Mutating an antibody Fv against an actinomycete nitroreductase

The target is a nitroreductase from Actinomycetes, possibly a single domain of it: MTSIGARALRTRWFVRSPIPLFRAGLGFLFGGRLLLLQHTGRKSGEPRYVALETVERPDLNRVIIASGFGRSSQWFRNLQADPRCRVWIGFDRDRPATARVLTPQESVAVLDRYRREHPKAYAELAGVIEESTGLPIDQIPYLELTLDR

The starting Fv, with each chain numbered sequentially, is: VH: DVQLQESGPSLVKPSQTLSLTCSVTGDSISSDAWSWIRKFPGNRLEYMGYVFSKRIIYYNPSLKSRISITRDTSKNQYYLDLNSVTTEDTATYYCANGRLDYWGQGTLVTVSA VL: DIVLTQSPATLSVTPGNSVSLSCRASQSVQYFLHWYQQKSHESPRLLIKFVSQLMSGIPSRFSGSGSGTDFTLSINSVETEDFGMYFCQQSYDQPFTFGGGTKLEIK

Backbone model:
């Protein structure tokens, strides 16, 4: 099972690995729909990377993501242990950020906006999440990444 | 500074393949992604796609069955091939970098019998 | 595809006056909206990236604003060198798309 971002990447952009493109400063080619997250391995202390689809970007310093494999995903557990991370999105490269898990009420509000603004993407994401986890899209964790100024 | 220059035929017959070359100077093409964009009569711009490597490419779905974008790092060039053209493919073709902040001067390609 | 609708199609202005050009997206592009200028016989030139970030070498009389679906390019005190076509472009989702353009011409 691949991450939600990795699955979206392969279906939309003909890309096998996003890391070389993000490292070259070309993550903007994925627009605002994909980011690269660097998080700290909770056991190893080593940097780990995952490509994730964005749910929403409320402003230039905040982005909303989803844990499509639920609370058991390694990057989600790593962010719970250490919320400090780094983000590549659009023209932003290697920006320090801090993760915060959204409340259920915040998650519903985000999902309502996402469905209205991106109905096809919402349906695809909901399907992938249900297939992967057996959960509806409103029962997985959502996080806000706040990028340092 | 990076400079881009399109070259190729200005006239192509329907059903043939339109082939263009972009020559890049001032930087190695291996350090960026490289795009093709076209502007139709009437000022409509269409993003056609990009190449970064053999394994990292993008084609606009409207062109996917007909378009190929490739590169040759030894010549510092990249290429557009558009198959099975019709008069609706008449446009000015531009090469540009991935960020679309460096553009070639453009080349008009007319598709006509 | 995300459709960008620019208005007006043509805008006639006397040099020295100020203008605003509109770009509206068929769905939110958040802040992934850029503005280009194209003068006769030239290639497009990136003026503003990410709504409001002026590119190096672009005069300060140009500014951009907006978010989501509604965006504006403003030119304060238009100069004769500013006449030409203006396009918005979104980079939020593939395929990247351009607006139909606004022609800025002398009144």

The structures and outcomes that follow are all computed predictions, and none has been tested by experiment.

The first mutant combines heavy G98D with light D93Y. In the starting design, our initial template, heavy G98 only grazes target F28 and L29, while light D93 lies against target R33 and forms a salt bridge with it. The predicted effect of the pair on binding is detrimental. The mutant has no reliable modelled pose, so we can reason only from the old contacts. Tyrosine cannot keep the salt bridge, and aspartate brings a charge close to hydrophobic side chains. Either could be costly.

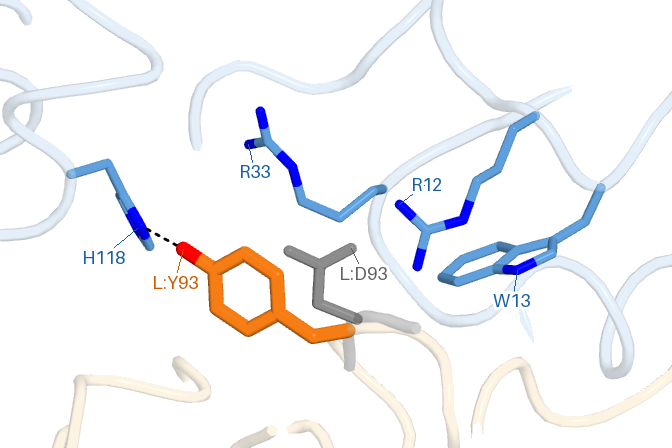
Light D93Y is shown with target R12, W13, R33 and H118, with the old side chain gray, the new one orange and the target's residues blue. Only one of the repeated predictions is pictured each time, with dashes for its possible hydrogen bonds; the description keeps to bonds found in a majority of the models.

Next come heavy Y50M and light Y31R. Both tyrosines rest on target leucines, heavy Y50 on L29 and light Y31 on L60. Predicted affinity is compromised, and the template stays as it is. The new side chains cannot be placed with confidence. Perhaps flexible methionine and charged arginine cover a leucine less well than a broad ring does, but we cannot separate their contributions.

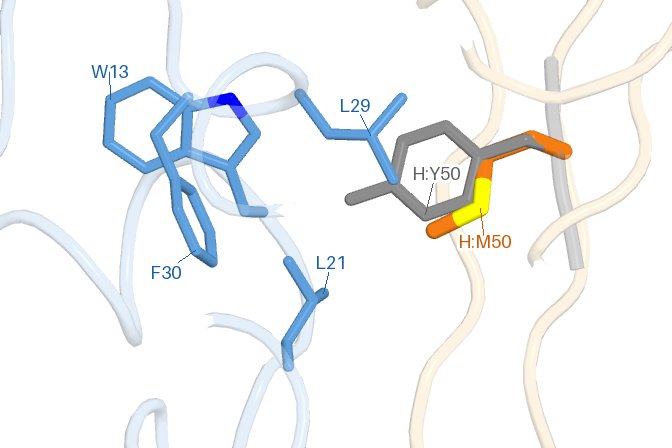
Heavy Y50M is laid onto the template's pose beside target W13, L21, L29 and F30.

Heavy G98M and light F96L approach one patch from both chains. Heavy G98 is just within reach of target F28 and L29, and light F96 presses against that same L29. The combination seems, in the model, unfavorable to binding. No dependable pose emerges. Methionine may crowd the space that glycine leaves open, or leucine may fail to fill the space of the phenyl ring.

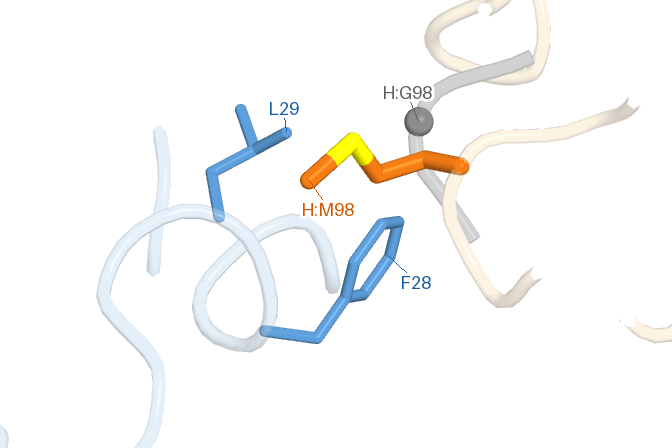
Heavy G98M is shown with target F28 and L29.

Now consider heavy Y50H with heavy Y58Q, both in CDR-H2. In the template, heavy Y50 contacts target L29 and heavy Y58 contacts target W13. The computed effect on binding is detrimental. The mutant's geometry is uncertain, but both mutations put a smaller, more polar side chain against a hydrophobic partner, which plausibly weakens the packing.

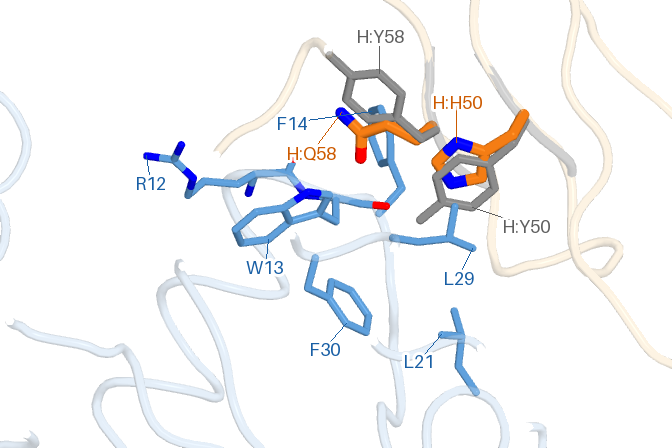
Heavy Y50H and Y58Q are overlaid on the template's pose, among target residues including W13, F14 and L29.

Heavy A33I is paired with heavy Y58E. The small heavy A33 of CDR-H1 scarcely reaches target L26 and L29, and heavy Y58 leans on target W13. Modelled affinity is again compromised. Without a trustworthy pose, we can only suggest that isoleucine is too bulky for its site, or that glutamate is a poor replacement for a ring next to tryptophan.

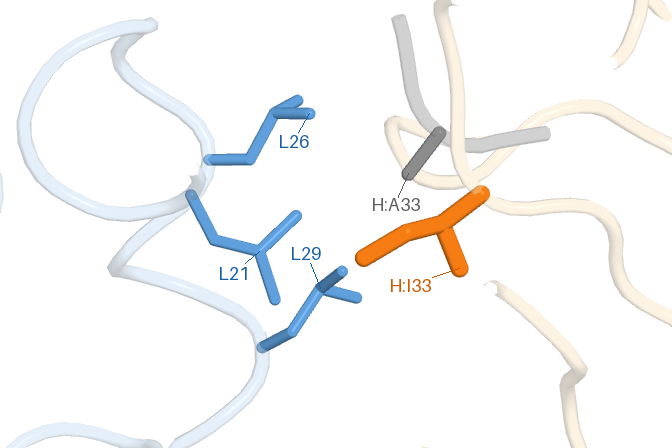
Heavy A33I is shown with target L21, L26 and L29.

Another mutant carries heavy F52Y and light Q94Y. Heavy F52 sits against target A24 and L26. Light Q94 touches target W13 and hydrogen bonds to the backbone of target L29. Placed in the template, these mutations appear unfavorable to predicted binding. Here too the pose is unresolved. A rigid tyrosine at light 94 might be unable to reproduce the glutamine's hydrogen bond, although this mutant alone cannot tell us which mutation is responsible.

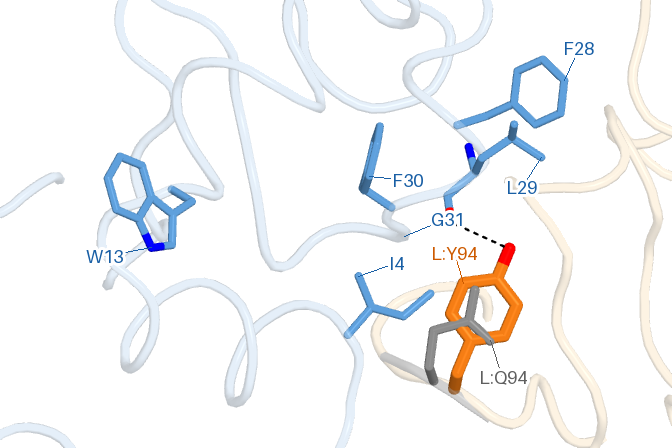
Light Q94Y is shown among target residues including W13, F28, L29 and G31.

Heavy R99K and light F32Y are both conservative mutations. Heavy R99 lies against target F28 and F91 and hydrogen bonds to the backbone of target G25, while light F32 covers target G31 and G32. The predicted effect on binding is favorable, and this mutant becomes the template.

Heavy K99 keeps the contacts with the phenylalanines but gives up the hydrogen bond. Light Y32 stays on target G32 and now both touches and hydrogen bonds to target R57. Nearby, light S91 gains a backbone-to-backbone hydrogen bond with target G32, and light F96 reaches target G31. The added hydroxyl is an attractive explanation, since it supplies a polar contact while preserving the ring, but the lysine may contribute as well.

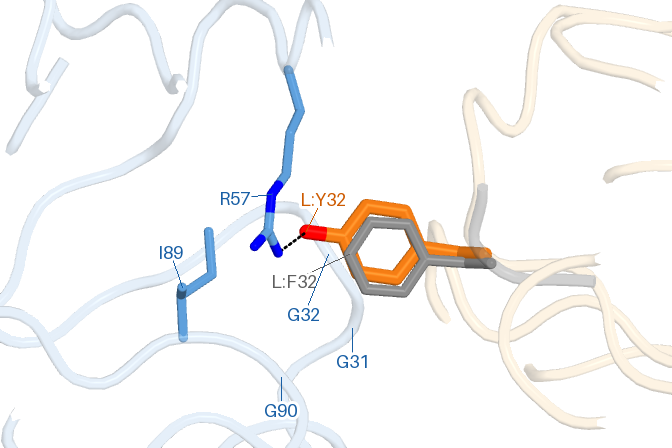
Light F32Y is shown with target G31, G32, R57, I89 and G90.

On this template we examine heavy Y58F and light Q30Y. Heavy Y58 still contacts target W13. Light Q30, in CDR-L1, lies along target E56 and R57 and hydrogen bonds to the backbone of the latter. Predicted affinity is greatly improved, and both mutations are carried forward.

Heavy F58 holds on to target W13, so that contact does not need the hydroxyl. Light Y30 keeps the packing against target E56 and R57, extends it to target H118, and hydrogen bonds to both H118 and the backbone of target V55. The backbone of light S28 also gains a hydrogen bond to target H118, while light F96 slips off target G31. The tyrosine probably helps by bridging separate stretches of the target chain, though it is not tested apart from heavy Y58F.

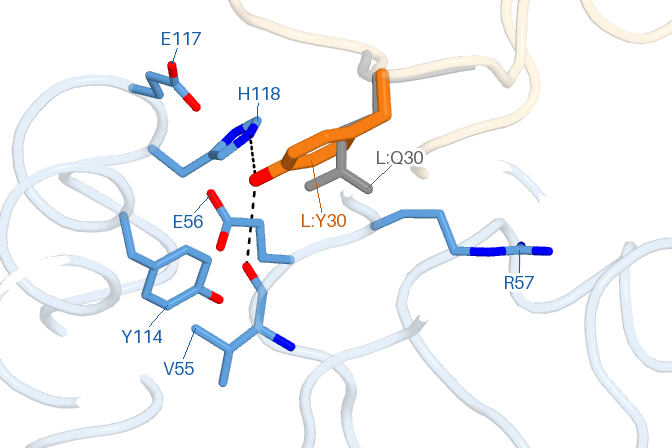
Light Q30Y is shown among target residues including V55, E56, R57 and H118.

Light Y30R and light Y31K change neighboring positions. Light Y30 spans target V55, E56, R57 and H118, and light Y31 rests on target D59 and L60. In the model, the pair seems strongly unfavorable to binding, so the template is retained.

Light R30 forms a salt bridge with target E117 but loses the tyrosine's contacts, and light K31 finds no stable partner. Packing is also lost between light Q27 and target H118, light S28 and target E117, and light Y32 and target R57. Acidic residues on a target do not guarantee that positive charges will help. Here a salt bridge apparently cannot make up for a loosened CDR-L1.

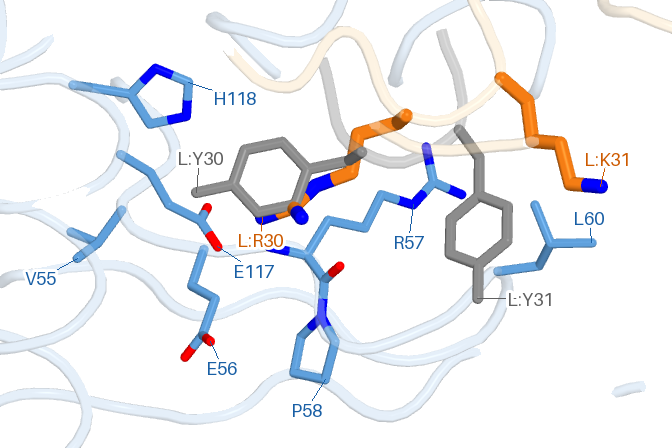
Light Y30R and Y31K are shown among target residues including E56, R57, L60, E117 and H118.

Light Y31Q is a single mutation of the tyrosine that lies on target D59 and L60. Its computed effect on binding is favorable, and it joins the template. Light Q31 still touches target D59 and now hydrogen bonds to the backbone of target R57 and P58, although the framework residue light K49 loses contact with target F91. This time the gain belongs to one mutation. The likely reason is that an amide matches this exposed backbone, an interaction seen with neither tyrosine nor lysine.

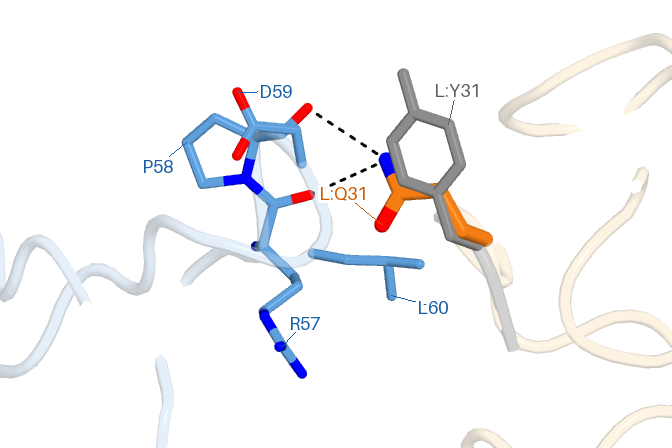
Light Y31Q is shown with target R57, P58, D59 and L60.

Heavy F52Y now returns, accompanied by light S91A. In the current template, heavy F52 contacts target P20, L21, A24 and L26, and light S91 shares a backbone hydrogen bond with target G32. Modelled affinity is improved, and both mutations enter the template.

Heavy Y52 covers only target L21 and L26, and light A91 merely brushes target G31 and G32, so the mutated residues' own contacts do not explain the gain. Elsewhere, heavy A33 settles against target L29, light K49 recovers target F91, and light Y92 adds a backbone hydrogen bond with target R33, while heavy I56 leaves target P20. A small resettling of the interface may be the cause. Since heavy F52Y is tolerated here, suspicion for its earlier result shifts toward light Q94Y, though the templates differ.

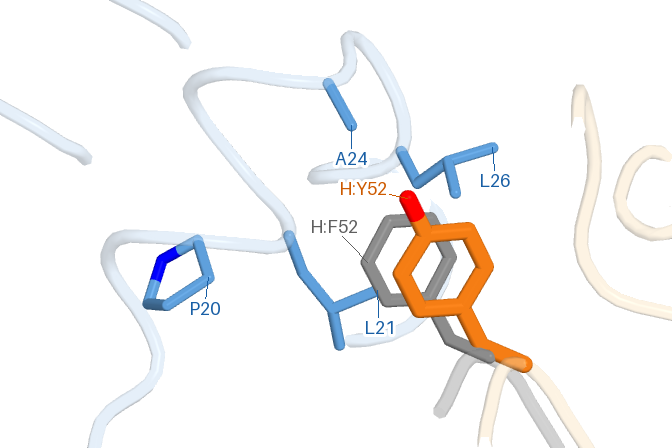
Heavy F52Y is shown with target P20, L21, A24 and L26.

Heavy G98N and light A91T enlarge two small residues. Heavy G98 makes only glancing contact with target F28 and L29, as light A91 does with target G31 and G32. The pair appears highly unfavorable to predicted binding and is not kept.

Heavy N98 now packs against target F28 and L29, and light T91 restores the backbone hydrogen bond with target G32. However, light F96 loses target L29 and light K49 loses target F91. The extra bulk may make local contacts at the expense of better ones. This would fit the aspartate and methionine mutants at heavy 98, although each also carries a second mutation.

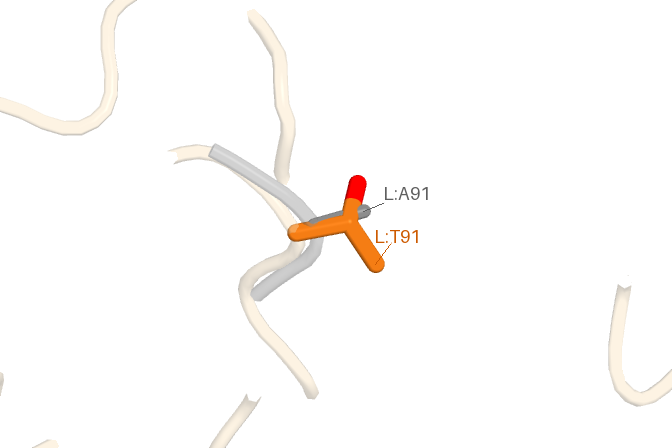
Light A91T is shown with no target residue near enough to be drawn.

Take next light Y30N with light F96W. Light Y30 links the target's V55 to R57 stretch with its H118, and light F96 lies on target L29 and G31. The predicted effect on binding is severely detrimental.

Light N30 touches only target R57, hydrogen bonding to its backbone, and light W96 shifts to target F28. Light Q27 no longer packs against target H118, and light Y92 loses its backbone bond with target R33. Asparagine is probably too short to bridge as tyrosine does, and tryptophan may be too large for the phenylalanine's site.

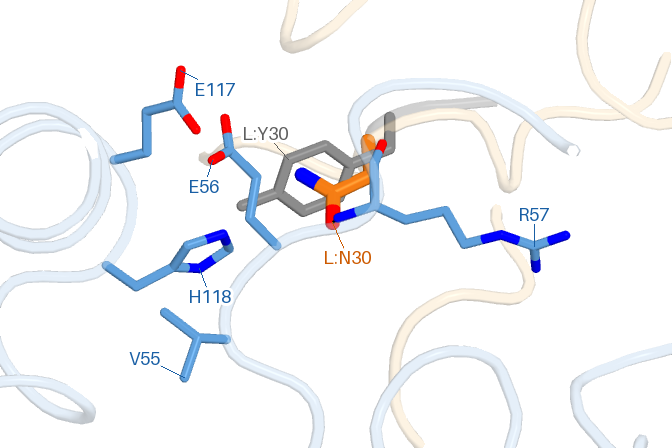
Light Y30N is shown with target V55, E56, R57, E117 and H118.

Heavy D32N is combined with light Q31K. Heavy D32 lies at the fringe of target L26 and F28. Light Q31 hydrogen bonds to the backbone of target R57 and P58 and contacts target D59 and L60. Expected affinity is heavily compromised, and the template stands.

Heavy N32 remains just as peripheral, whereas light K31 keeps only target L60. New contacts from heavy F58 to target W13 and from light Q94 to target R12 do not compensate. Loss of the glutamine's hydrogen bonds is the likeliest cause, although removing the charge at heavy 32 could also matter.

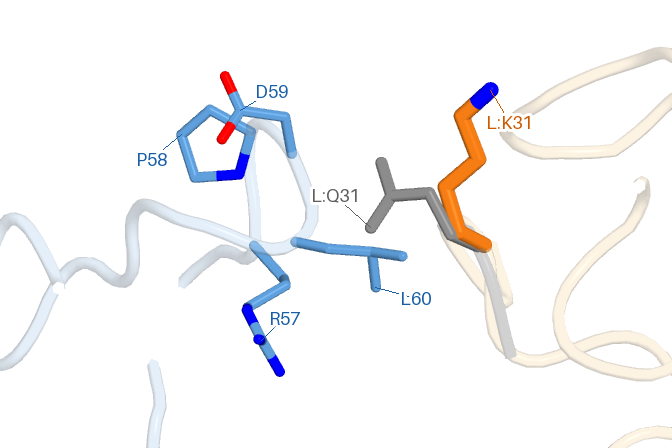
Light Q31K is shown with target R57, P58, D59 and L60.

Light Y32D comes with light A91S, a return to the original serine. Light Y32 covers target G31, G32 and R57 and hydrogen bonds to that arginine, while light A91 hardly meets the glycines. According to the model, the pair seems unfavorable to binding, and neither mutation is retained.

Light S91 regains its backbone bond with target G32, but light D32 only skims that glycine and forms no salt bridge with target R57. Aspartate has the complementary charge, yet it presumably lacks both the reach of tyrosine and a flat face to lay over the glycines.

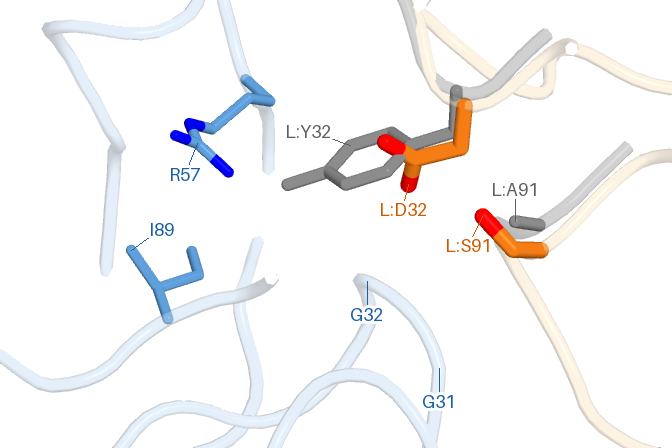
Light Y32D and A91S are shown with target G31, G32, R57 and I89.

Light Y92H is a single mutation in CDR-L3. Light Y92 pairs its backbone with those of target G32 and R33, and packs against both residues and target H118. The computed effect on binding is detrimental, so the tyrosine stays.

Light H92 keeps the hydrogen bond with target G32 and the packing against target R33, but loses the tyrosine's other contacts. Heavy I57 picks up target F14 and light Q94 gains a hydrogen bond to target R12, without offsetting the loss. The smaller ring probably cannot span the distance from target G32 to H118.

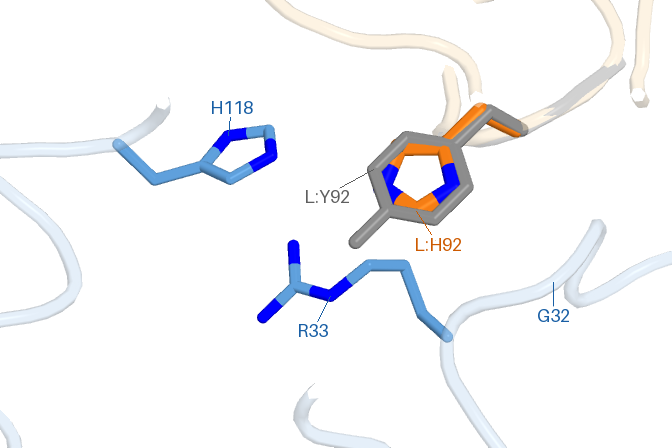
Light Y92H is shown with target G32, R33 and H118.

The best design overall is: VH: DVQLQESGPSLVKPSQTLSLTCSVTGDSISSDAWSWIRKFPGNRLEYMGYVYSKRIIFYNPSLKSRISITRDTSKNQYYLDLNSVTTEDTATYYCANGKLDYWGQGTLVTVSA VL: DIVLTQSPATLSVTPGNSVSLSCRASQSVYQYLHWYQQKSHESPRLLIKFVSQLMSGIPSRFSGSGSGTDFTLSINSVETEDFGMYFCQQAYDQPFTFGGGTKLEIK

It carries heavy F52Y, Y58F and R99K, together with light Q30Y, Y31Q, F32Y and S91A. Its interface is modelled with confidence, and its predicted binding is far better than that of the starting Fv.

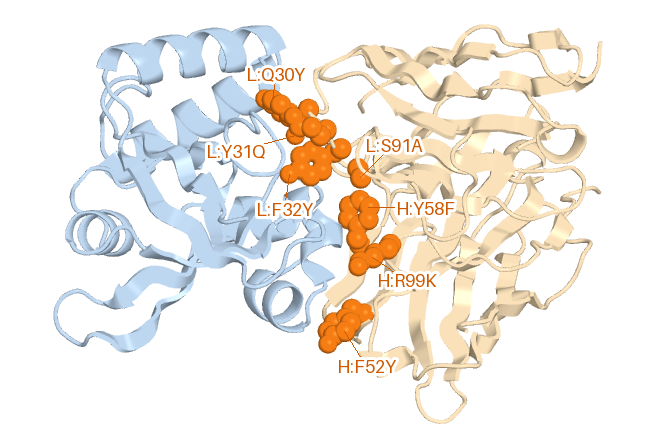
The whole final complex is shown with the target pale blue, the binder pale orange and the side chains that differ from the start as orange spheres.

What, then, does this target want? Along the target's V55 to L60 stretch and at its H118, the predictions favor uncharged side chains that both pack and hydrogen bond: tyrosine at light 30, glutamine at light 31 and tyrosine at light 32. Around target G32 and R33, they favor tyrosine at light 92, with light D93 supplying a salt bridge. The preferences at light 31 and 92 rest on single mutations, while the others are inferred from pairs.

On the target's hydrophobic surface, the predictions favor keeping aromatic rings: heavy Y50 and light F96 on target L29, heavy Y52 on target L21 and L26, and heavy F58 near target W13 and F14, touching the latter in the final model. Heavy K99 lies against target F28 and F91, and light Q94 holds the backbone of target L29. Heavy 98 and light 91 appear best left small. The predictions argue against positive charges at light 30 and 31, against shorter side chains at light 30, 32 and 92, and against accepting a new contact when it displaces established ones.